# A minibinder on deoxyribose-phosphate aldolase

The binder covers a patch of helices on deoxyribose-phosphate aldolase from Fastidiosibacteraceae, plus a short loop beside them. The patch is mixed: greasy spots sit among glutamines and charges of both signs. All structures and binding outcomes here are computed predictions, not measurements.

Target sequence: MSIDHNQLAEMVSLIDLTSLNKSDTQASMDQLLQKSVNHLGTVAAVCVYPEFISYIKSKVHSDIAIATVVNFPEGKASLDSVVMEVKNAIKLGADEIDLVIPYTEYLENGSSLDAINMVKAAKELCHDRRLKVIIESGELSPELIQIISRDMINAQADFIKTSTGKTAIGATLEAAKIILQEIALSDRAVGFKASGGIRSYTEALEYIQLARSICGDHYINKQHFRFGVSGLLDKLLNLEPSTSSY

Starting design, a 69-residue minibinder: VDYVAAVRAVLDAFIASGDPRPYDAFFAAMLPLYRDFLRHNGDDRREKRELKRLARELMRHAFRLLAAQ

A model of the two together, with the target as the first chain:
Amino acid sequence: MSIDHNQLAEMVSLIDLTSLNKSDTQASMDQLLQKSVNHLGTVAAVCVYPEFISYIKSKVHSDIAIATVVNFPEGKASLDSVVMEVKNAIKLGADEIDLVIPYTEYLENGSSLDAINMVKAAKELCHDRRLKVIIESGELSPELIQIISRDMINAQADFIKTSTGKTAIGATLEAAKIILQEIALSDRAVGFKASGGIRSYTEALEYIQLARSICGDHYINKQHFRFGVSGLLDKLLNLEPSTSSY
Amino acid sequence: VDYVAAVRAVLDAFIASGDPRPYDAFFAAMLPLYRDFLRHNGDDRREKRELKRLARELMRHAFRLLAAQ
Repeated sequence: MSIDHNQLAEMVSLIDLTSLNKSDTQASMDQLLQKSVNHLGTVAAVCVYPEFISYIKSKVHSDIAIATVVNFPEGKASLDSVVMEVKNAIKLGADEIDLVIPYTEYLENGSSLDAINMVKAAKELCHDRRLKVIIESGELSPELIQIISRDMINAQADFIKTSTGKTAIGATLEAAKIILQEIALSDRAVGFKASGGIRSYTEALEYIQLARSICGDHYINKQHFRFGVSGLLDKLLNLEPSTSSY
Repeated sequence: VDYVAAVRAVLDAFIASGDPRPYDAFFAAMLPLYRDFLRHNGDDRREKRELKRLARELMRHAFRLLAAQ
């Protein structure tokens, strides 16, 4: 049975359309922006390296946020370096910041005051902008995913994001479940972003259904729920091709 | 409503089952109790802390059961 237009359009509206490759150019930014507005609507954001922000700022549709990455992908920069990266991204025109926390300190020590302080400092700089914290959930045990999610919520993160997309394991339903359950216990409306390895409508729908079951129907919107993807959009567009004919 | 007693009863039943498979149902049973608490008694910091602690204990018990497989 065909998937209806409204279901596809809803899913498109949750996408952070991502290009984070060493081979990226202004031409690949033009292609990204061209796809960002399509017959199913507009994506939530485009996610690009900081050096492309100034180029896309004058070109991106006004309803689409500009997201970028900081401390990416290893999560090993000093606090001072992260502060400078966040300030620079904001100066260039970023609306949203995807920050990799020092998740290796959690692997080594079970906790990280440095991660907590880094997120607090970054959020202070972001002010009304969205701070999404990348925990690299594919590297973490279920217990560490729970501990880190709690810590990041308490540190005032706006979103918990699963993965950089640069390691072997990206988003999983098991990691998403733990993150969403901690969000459900929060006093704040903290968002969730699933990233890495989501390549089909069916896979994406499983994450939506999981989030709906834990956090409620009202949670499924671009303020609370995102996909970090580079190829999913093309798959969705192919499920309902444009009816344009000349 | 005694929310702590109700949530503790859910936790105790999950622990007594010795089985990680029904975890989703037990967590889902806690959520409406916690949300109702927030609506009626949400300013009670001690009770809120205890309810969160019980929910996290459920999660950790599931982690222990899965690790034992």

The target's helices contribute Pro142, Glu143, Gln146, Arg150, Lys177, Ile178, Gln181, Glu182, Ala184, Leu185, Ile214 and Cys215, and its loops add Asp187 and Gly216. The binder meets them with helices 2 and 3. On helix 2, Phe27 and Tyr23 lie on Gln181, Asp24 pairs with Lys177, and Leu31 packs against Ile214. On helix 3, Lys48 and Lys52 pair with Asp187, Arg56 pairs with Glu182, and Phe63 covers Pro142, Glu143, Gln146 and Ile178.

## Helices 2 and 3, and the loop between them

Design 1 carries Y23H/R35F/R56Y/F63Q and ranks far lower than the starting design, which remains the baseline. In the baseline, binder Tyr23 hydrogen-bonds to Gln181, Arg35 to the backbone of Ile214, and Arg56 forms a salt bridge with Glu182. The variant has no reliable predicted placement, so its new contacts cannot be read. One likely factor is charge, since neither Phe35 nor Tyr56 keeps the arginine's positive charge, but the four mutations cannot be separated.

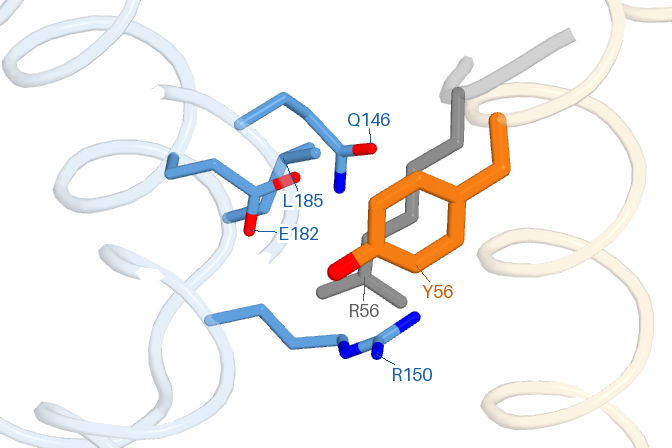
R56Y laid onto the earlier design's pose, with the old side chain in gray, the new one in orange and target residues Gln146, Arg150, Glu182 and Leu185 in blue. In every panel, a dashed line is a polar contact in that particular model; the text follows the consensus of the predictions, so the two can differ.

Design 2 combines V10I/A13G/G42P/R45E, and it ranks higher, so all four mutations enter the baseline. Val10 and Ala13 are on helix 1, Gly42 is in the loop before helix 3, and Arg45 is near the start of that helix. None touches the target steadily beforehand. Afterwards only Glu45 comes near it, beside the like-charged Asp187, which should not help. Elsewhere, Met59 gains contact with Ile178. The contacts do not explain the gain or say which mutation matters.

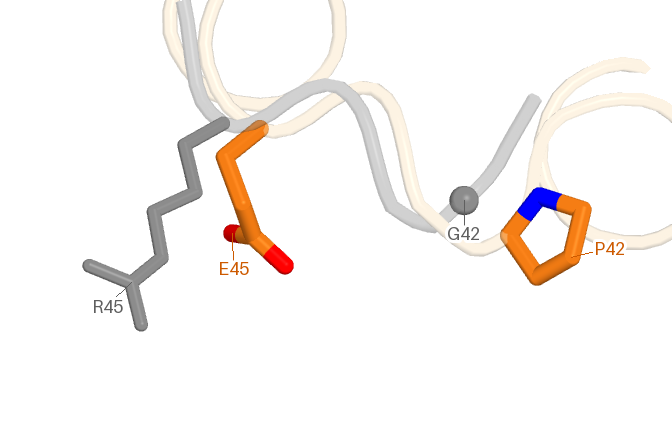
R45E and G42P, with no target residue close enough to be drawn.

Design 3 makes one mutation, F26D on helix 2, and is predicted to boost binding; Asp26 joins the baseline. Neither Phe26 nor Asp26 has a steady target contact, though neighboring Phe27 now also packs on Leu185. Perhaps a position that does not meet the target simply has no need of a large greasy ring.

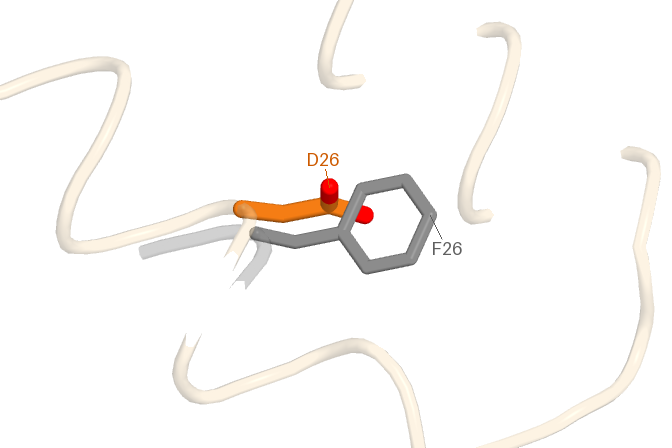
F26D, with no target residue close enough to be drawn.

Design 4 tests Y34L/R35I/A55L/M59H. The predicted effect is strongly negative, and the baseline stands. Tyr34 and Arg35 use their side chains to hydrogen-bond to the backbones of Leu185 and Ile214, while Ala55 packs on Leu185 and Met59 on Gln146. No dependable pose is predicted for the variant. Leucine and isoleucine cannot form those side-chain hydrogen bonds, which plausibly contributes, but the shares of Leu55 and His59 remain unknown.

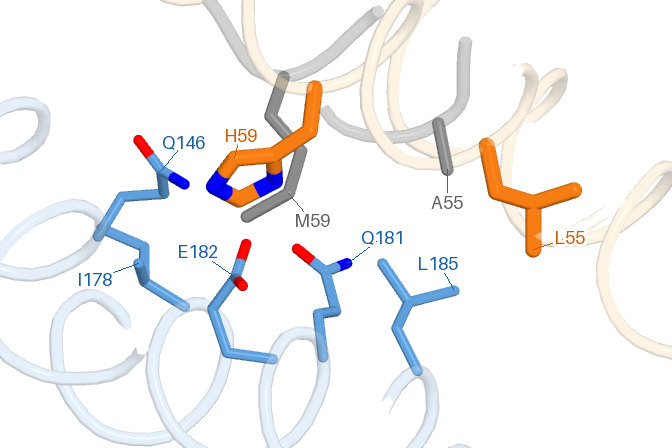
M59H and A55L, near target residues Gln146, Ile178, Gln181, Glu182 and Leu185.

## Phe27 and Met59

Design 5 pairs F27E with L31Y, both on helix 2, and predicted binding is far weaker; neither is kept. Phe27 packs on Gln181 and Leu185, and Leu31 on Ala184 and Ile214. In their place, Glu27 forms a salt bridge with Lys177, while Tyr31 hydrogen-bonds to Gln181 and packs on it and Ile214. Tyr23 loses its contacts with Gln181. The new polar contacts apparently do not repay the lost ones, though this pair alone cannot say which mutation costs more.

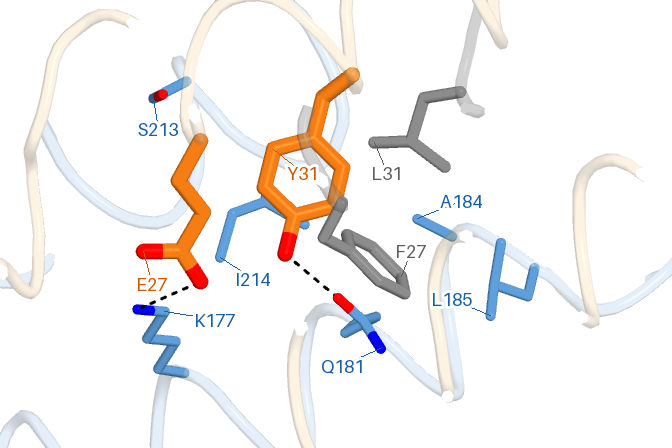
L31Y and F27E, near target residues Lys177, Gln181, Ala184, Leu185, Ser213 and Ile214.

Design 6 changes only Met59 on helix 3, as M59R, and is predicted to be highly damaging, so Met59 stays. The contacts alone would not suggest this: methionine packs on Gln146, and arginine packs on both Gln146 and Ile178. A likely cost is placing a positive charge where an uncharged, flexible side chain sat.

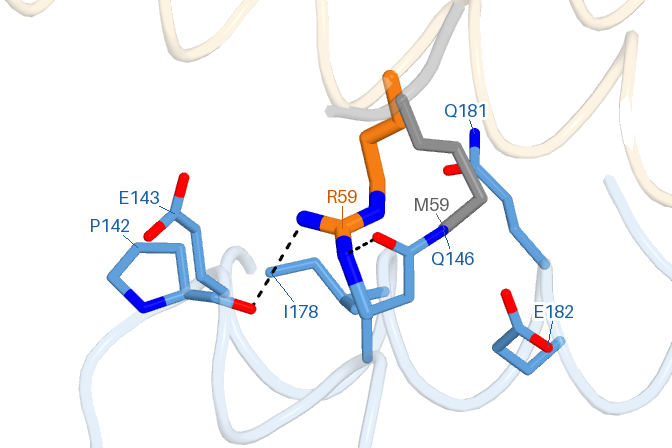
M59R, near target residues Pro142, Glu143, Gln146, Ile178, Gln181 and Glu182.

Design 7 isolates F27E and again ranks far lower; the baseline keeps Phe27. This shows that Glu27 is damaging in the predictions even without Tyr31. The pose is too uncertain to show what Glu27 touches, but a charged side chain is a poor substitute for a ring packed on Leu185.

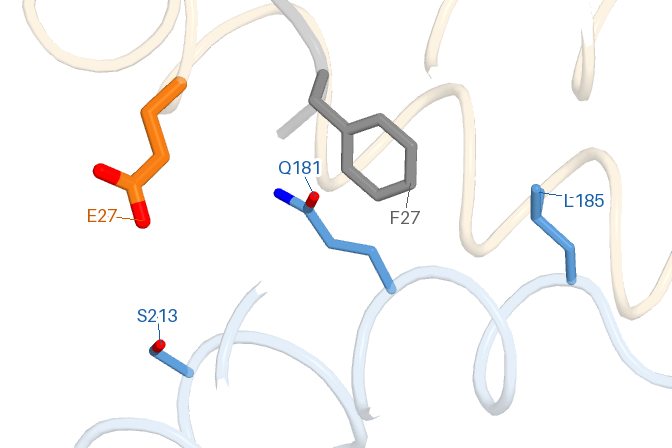
F27E laid onto the earlier design's pose, near target residues Gln181, Leu185 and Ser213.

Design 8 spreads K48P/R56T/M59Y/F63N along helix 3. Predicted binding is much weaker, and none of the four is carried forward. Lys48 and Arg56 form salt bridges with Asp187 and Glu182, and Phe63 covers the patch around Pro142 and Ile178. The model finds no trustworthy placement for the variant. Proline and threonine carry no charge to replace those salt bridges, a probable part of the loss, but the group cannot be untangled.

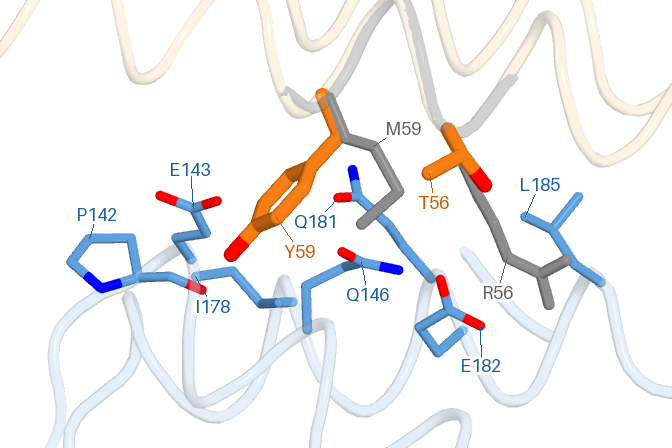
R56T and M59Y laid onto the earlier design's pose, near target residues Pro142, Glu143, Gln146, Ile178, Gln181, Glu182 and Leu185.

## Tyr23 and the binder's outer positions

Design 9 replaces Tyr23 on helix 2 through Y23N, and it ranks lower, so Tyr23 remains. Tyrosine both hydrogen-bonds to Gln181 and packs on it; Asn23 keeps no steady contact. Met59 now reaches Gln181 and Ile178, which does not compensate in the prediction. Asparagine is probably too small to do tyrosine's job here.

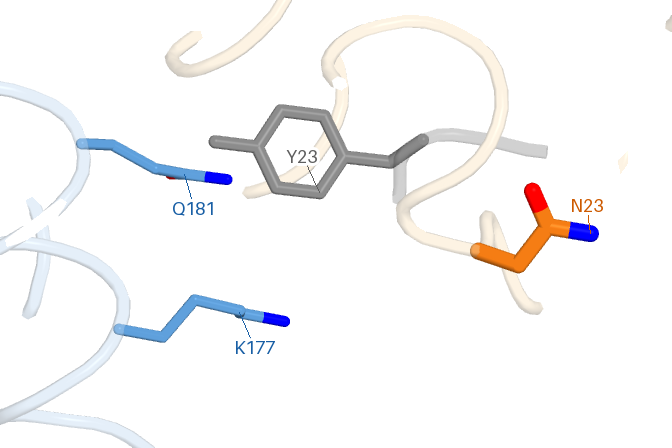
Y23N, near target residues Lys177 and Gln181.

Design 10 joins V7F on helix 1 to L66E near the end of helix 3. The predicted effect is positive, and both become part of the baseline. Neither position touches the target steadily before or after, and no other contact changes. The interface therefore offers no explanation, and the credit cannot be divided.

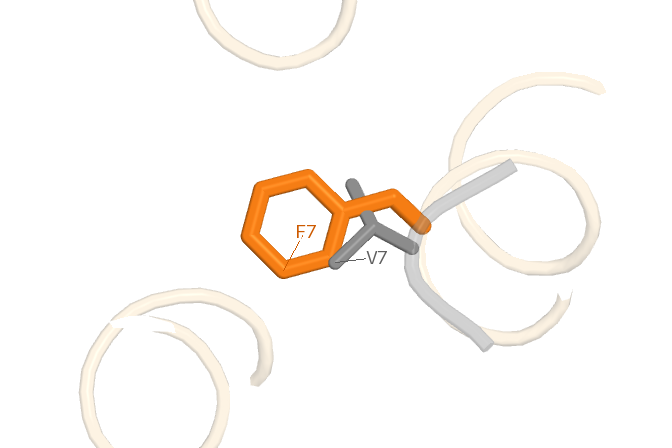
V7F, with no target residue close enough to be drawn.

Design 11 brings D26G together with M59R and is predicted to diminish binding severely; the baseline is unchanged. Residue 26 still has no steady contact. Arg59 packs on Gln146 and hydrogen-bonds to Gln181, but lies near Lys177, where two positive charges should repel. The result agrees with M59R alone, while the effect of Gly26 stays hidden.

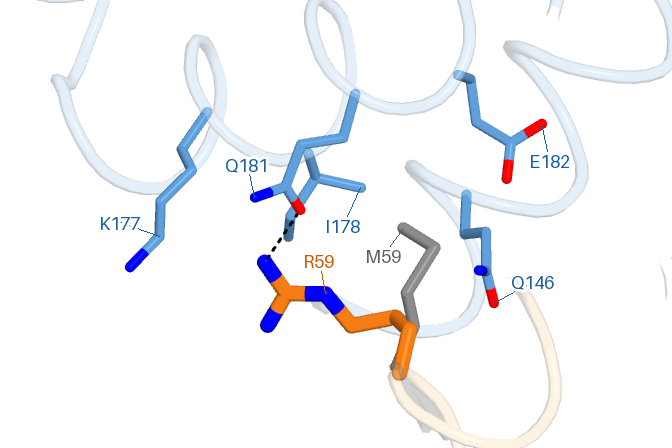
M59R, near target residues Gln146, Lys177, Ile178, Gln181 and Glu182.

## Phe27, Arg35 and the far part of helix 3

Design 12 has F27M/R35K, and predicted binding is weaker, so both original residues stay. Met27 still packs on Gln181 but loses Leu185. Lys35 loses the hydrogen bond to the backbone of Ile214, with only loose proximity to Ile214, Cys215 and Gly216. Leu31 also shifts from Ile214 to Ala184. Methionine is greasy but lacks the aromatic ring, which may matter; the two mutations are not separated.

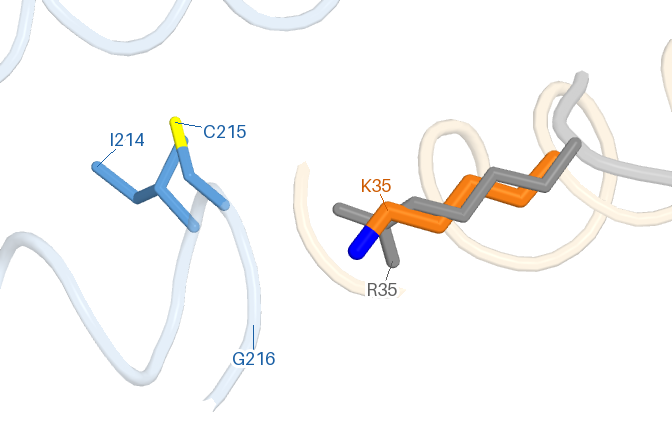
R35K, near target residues Ile214, Cys215 and Gly216.

Design 13 returns to Phe27 alone with F27N, which ranks far lower and is not kept. Asn27 hydrogen-bonds to Gln181, yet the packing on Gln181 and Leu185 is gone. Changes spread further: Lys52 loses its salt bridge with Asp187, and Met59 moves from Gln146 to Ile178. One polar contact seems a poor exchange for the broad, greasy ring.

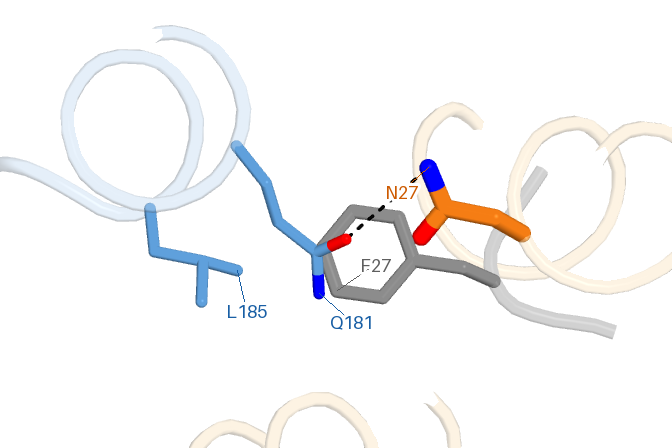
F27N, near target residues Gln181 and Leu185.

Design 14 couples M59Y with R60T, and the combination is predicted to be very damaging; the baseline holds. Tyr59 packs on Gln146 and Ile178, whereas Phe63 loses its contacts with those same two residues. Arg60 is only marginally in contact with Gln146, and Thr60 has no steady contact. The bulkier Tyr59 may be displacing Phe63, though R60T could also contribute.

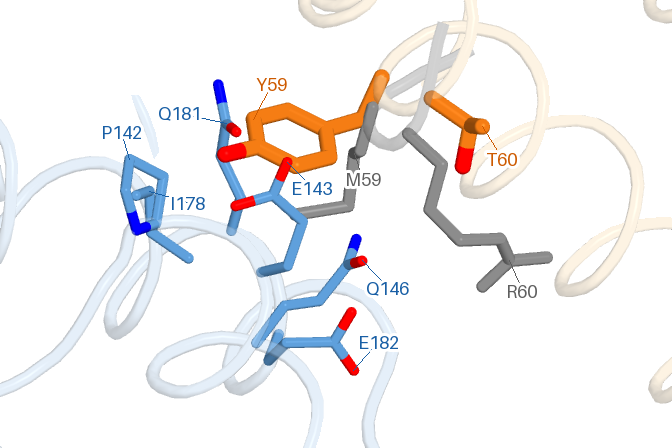
M59Y and R60T, near target residues Pro142, Glu143, Gln146, Ile178, Gln181 and Glu182.

Design 15 alters both helices with F27V/R35Y/R60N/F63M. It ranks far lower, and the baseline again stays as it is. Phe27 and Phe63 both give up aromatic rings that pack on the target, for smaller or more flexible side chains. That is a plausible source of loss, but the variant's pose is unreliable and the mutations came together.

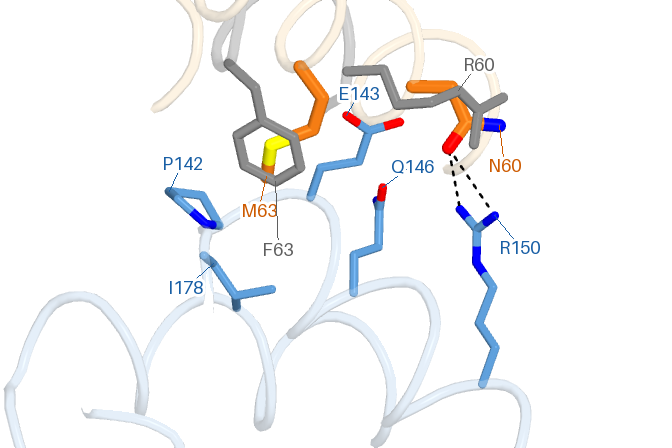
F63M and R60N, near target residues Pro142, Glu143, Gln146, Arg150 and Ile178.

## The overall best

The best is design 10, which combines V7F/V10I/A13G/F26D/G42P/R45E/L66E relative to the start. It ranks far higher than the starting design, with a confidently predicted interface.

Final design: VDYVAAFRAILDGFIASGDPRPYDADFAAMLPLYRDFLRHNPDDEREKRELKRLARELMRHAFRLEAAQ

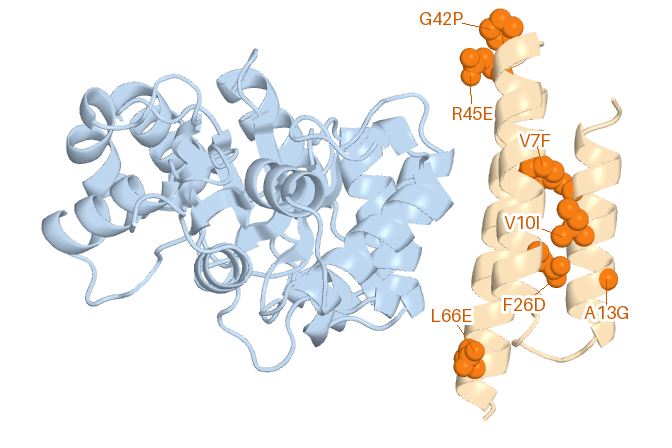
The whole final complex, with the target in pale blue, the binder in pale orange and the side chains that differ from the start as orange spheres.

## What this target wants from a binder

The predictions favor an aromatic, greasy residue at binder position 27, over Gln181 and Leu185. Glutamate and asparagine each fail there alone, and methionine and valine appear only in weaker combinations. Position 23 favors tyrosine over asparagine, for contact with Gln181. Position 59 favors methionine: arginine is damaging by itself, while histidine and tyrosine were tried only in groups.

Evidence is softer elsewhere, because the mutations came together. It is consistent with keeping Tyr34 and Arg35 for the backbones of Leu185 and Ile214, positive charges at 48 and 56 for Asp187 and Glu182, and Phe63 on the patch around Pro142 and Ile178. Asp24 and Lys52 also form salt bridges, but were never varied.

The predictions advise against trading packed greasy contacts for a single polar one, or adding positive charge near Lys177. Positions away from the target leave more room for change: F26D is favorable alone, while the other gains there belong to groups.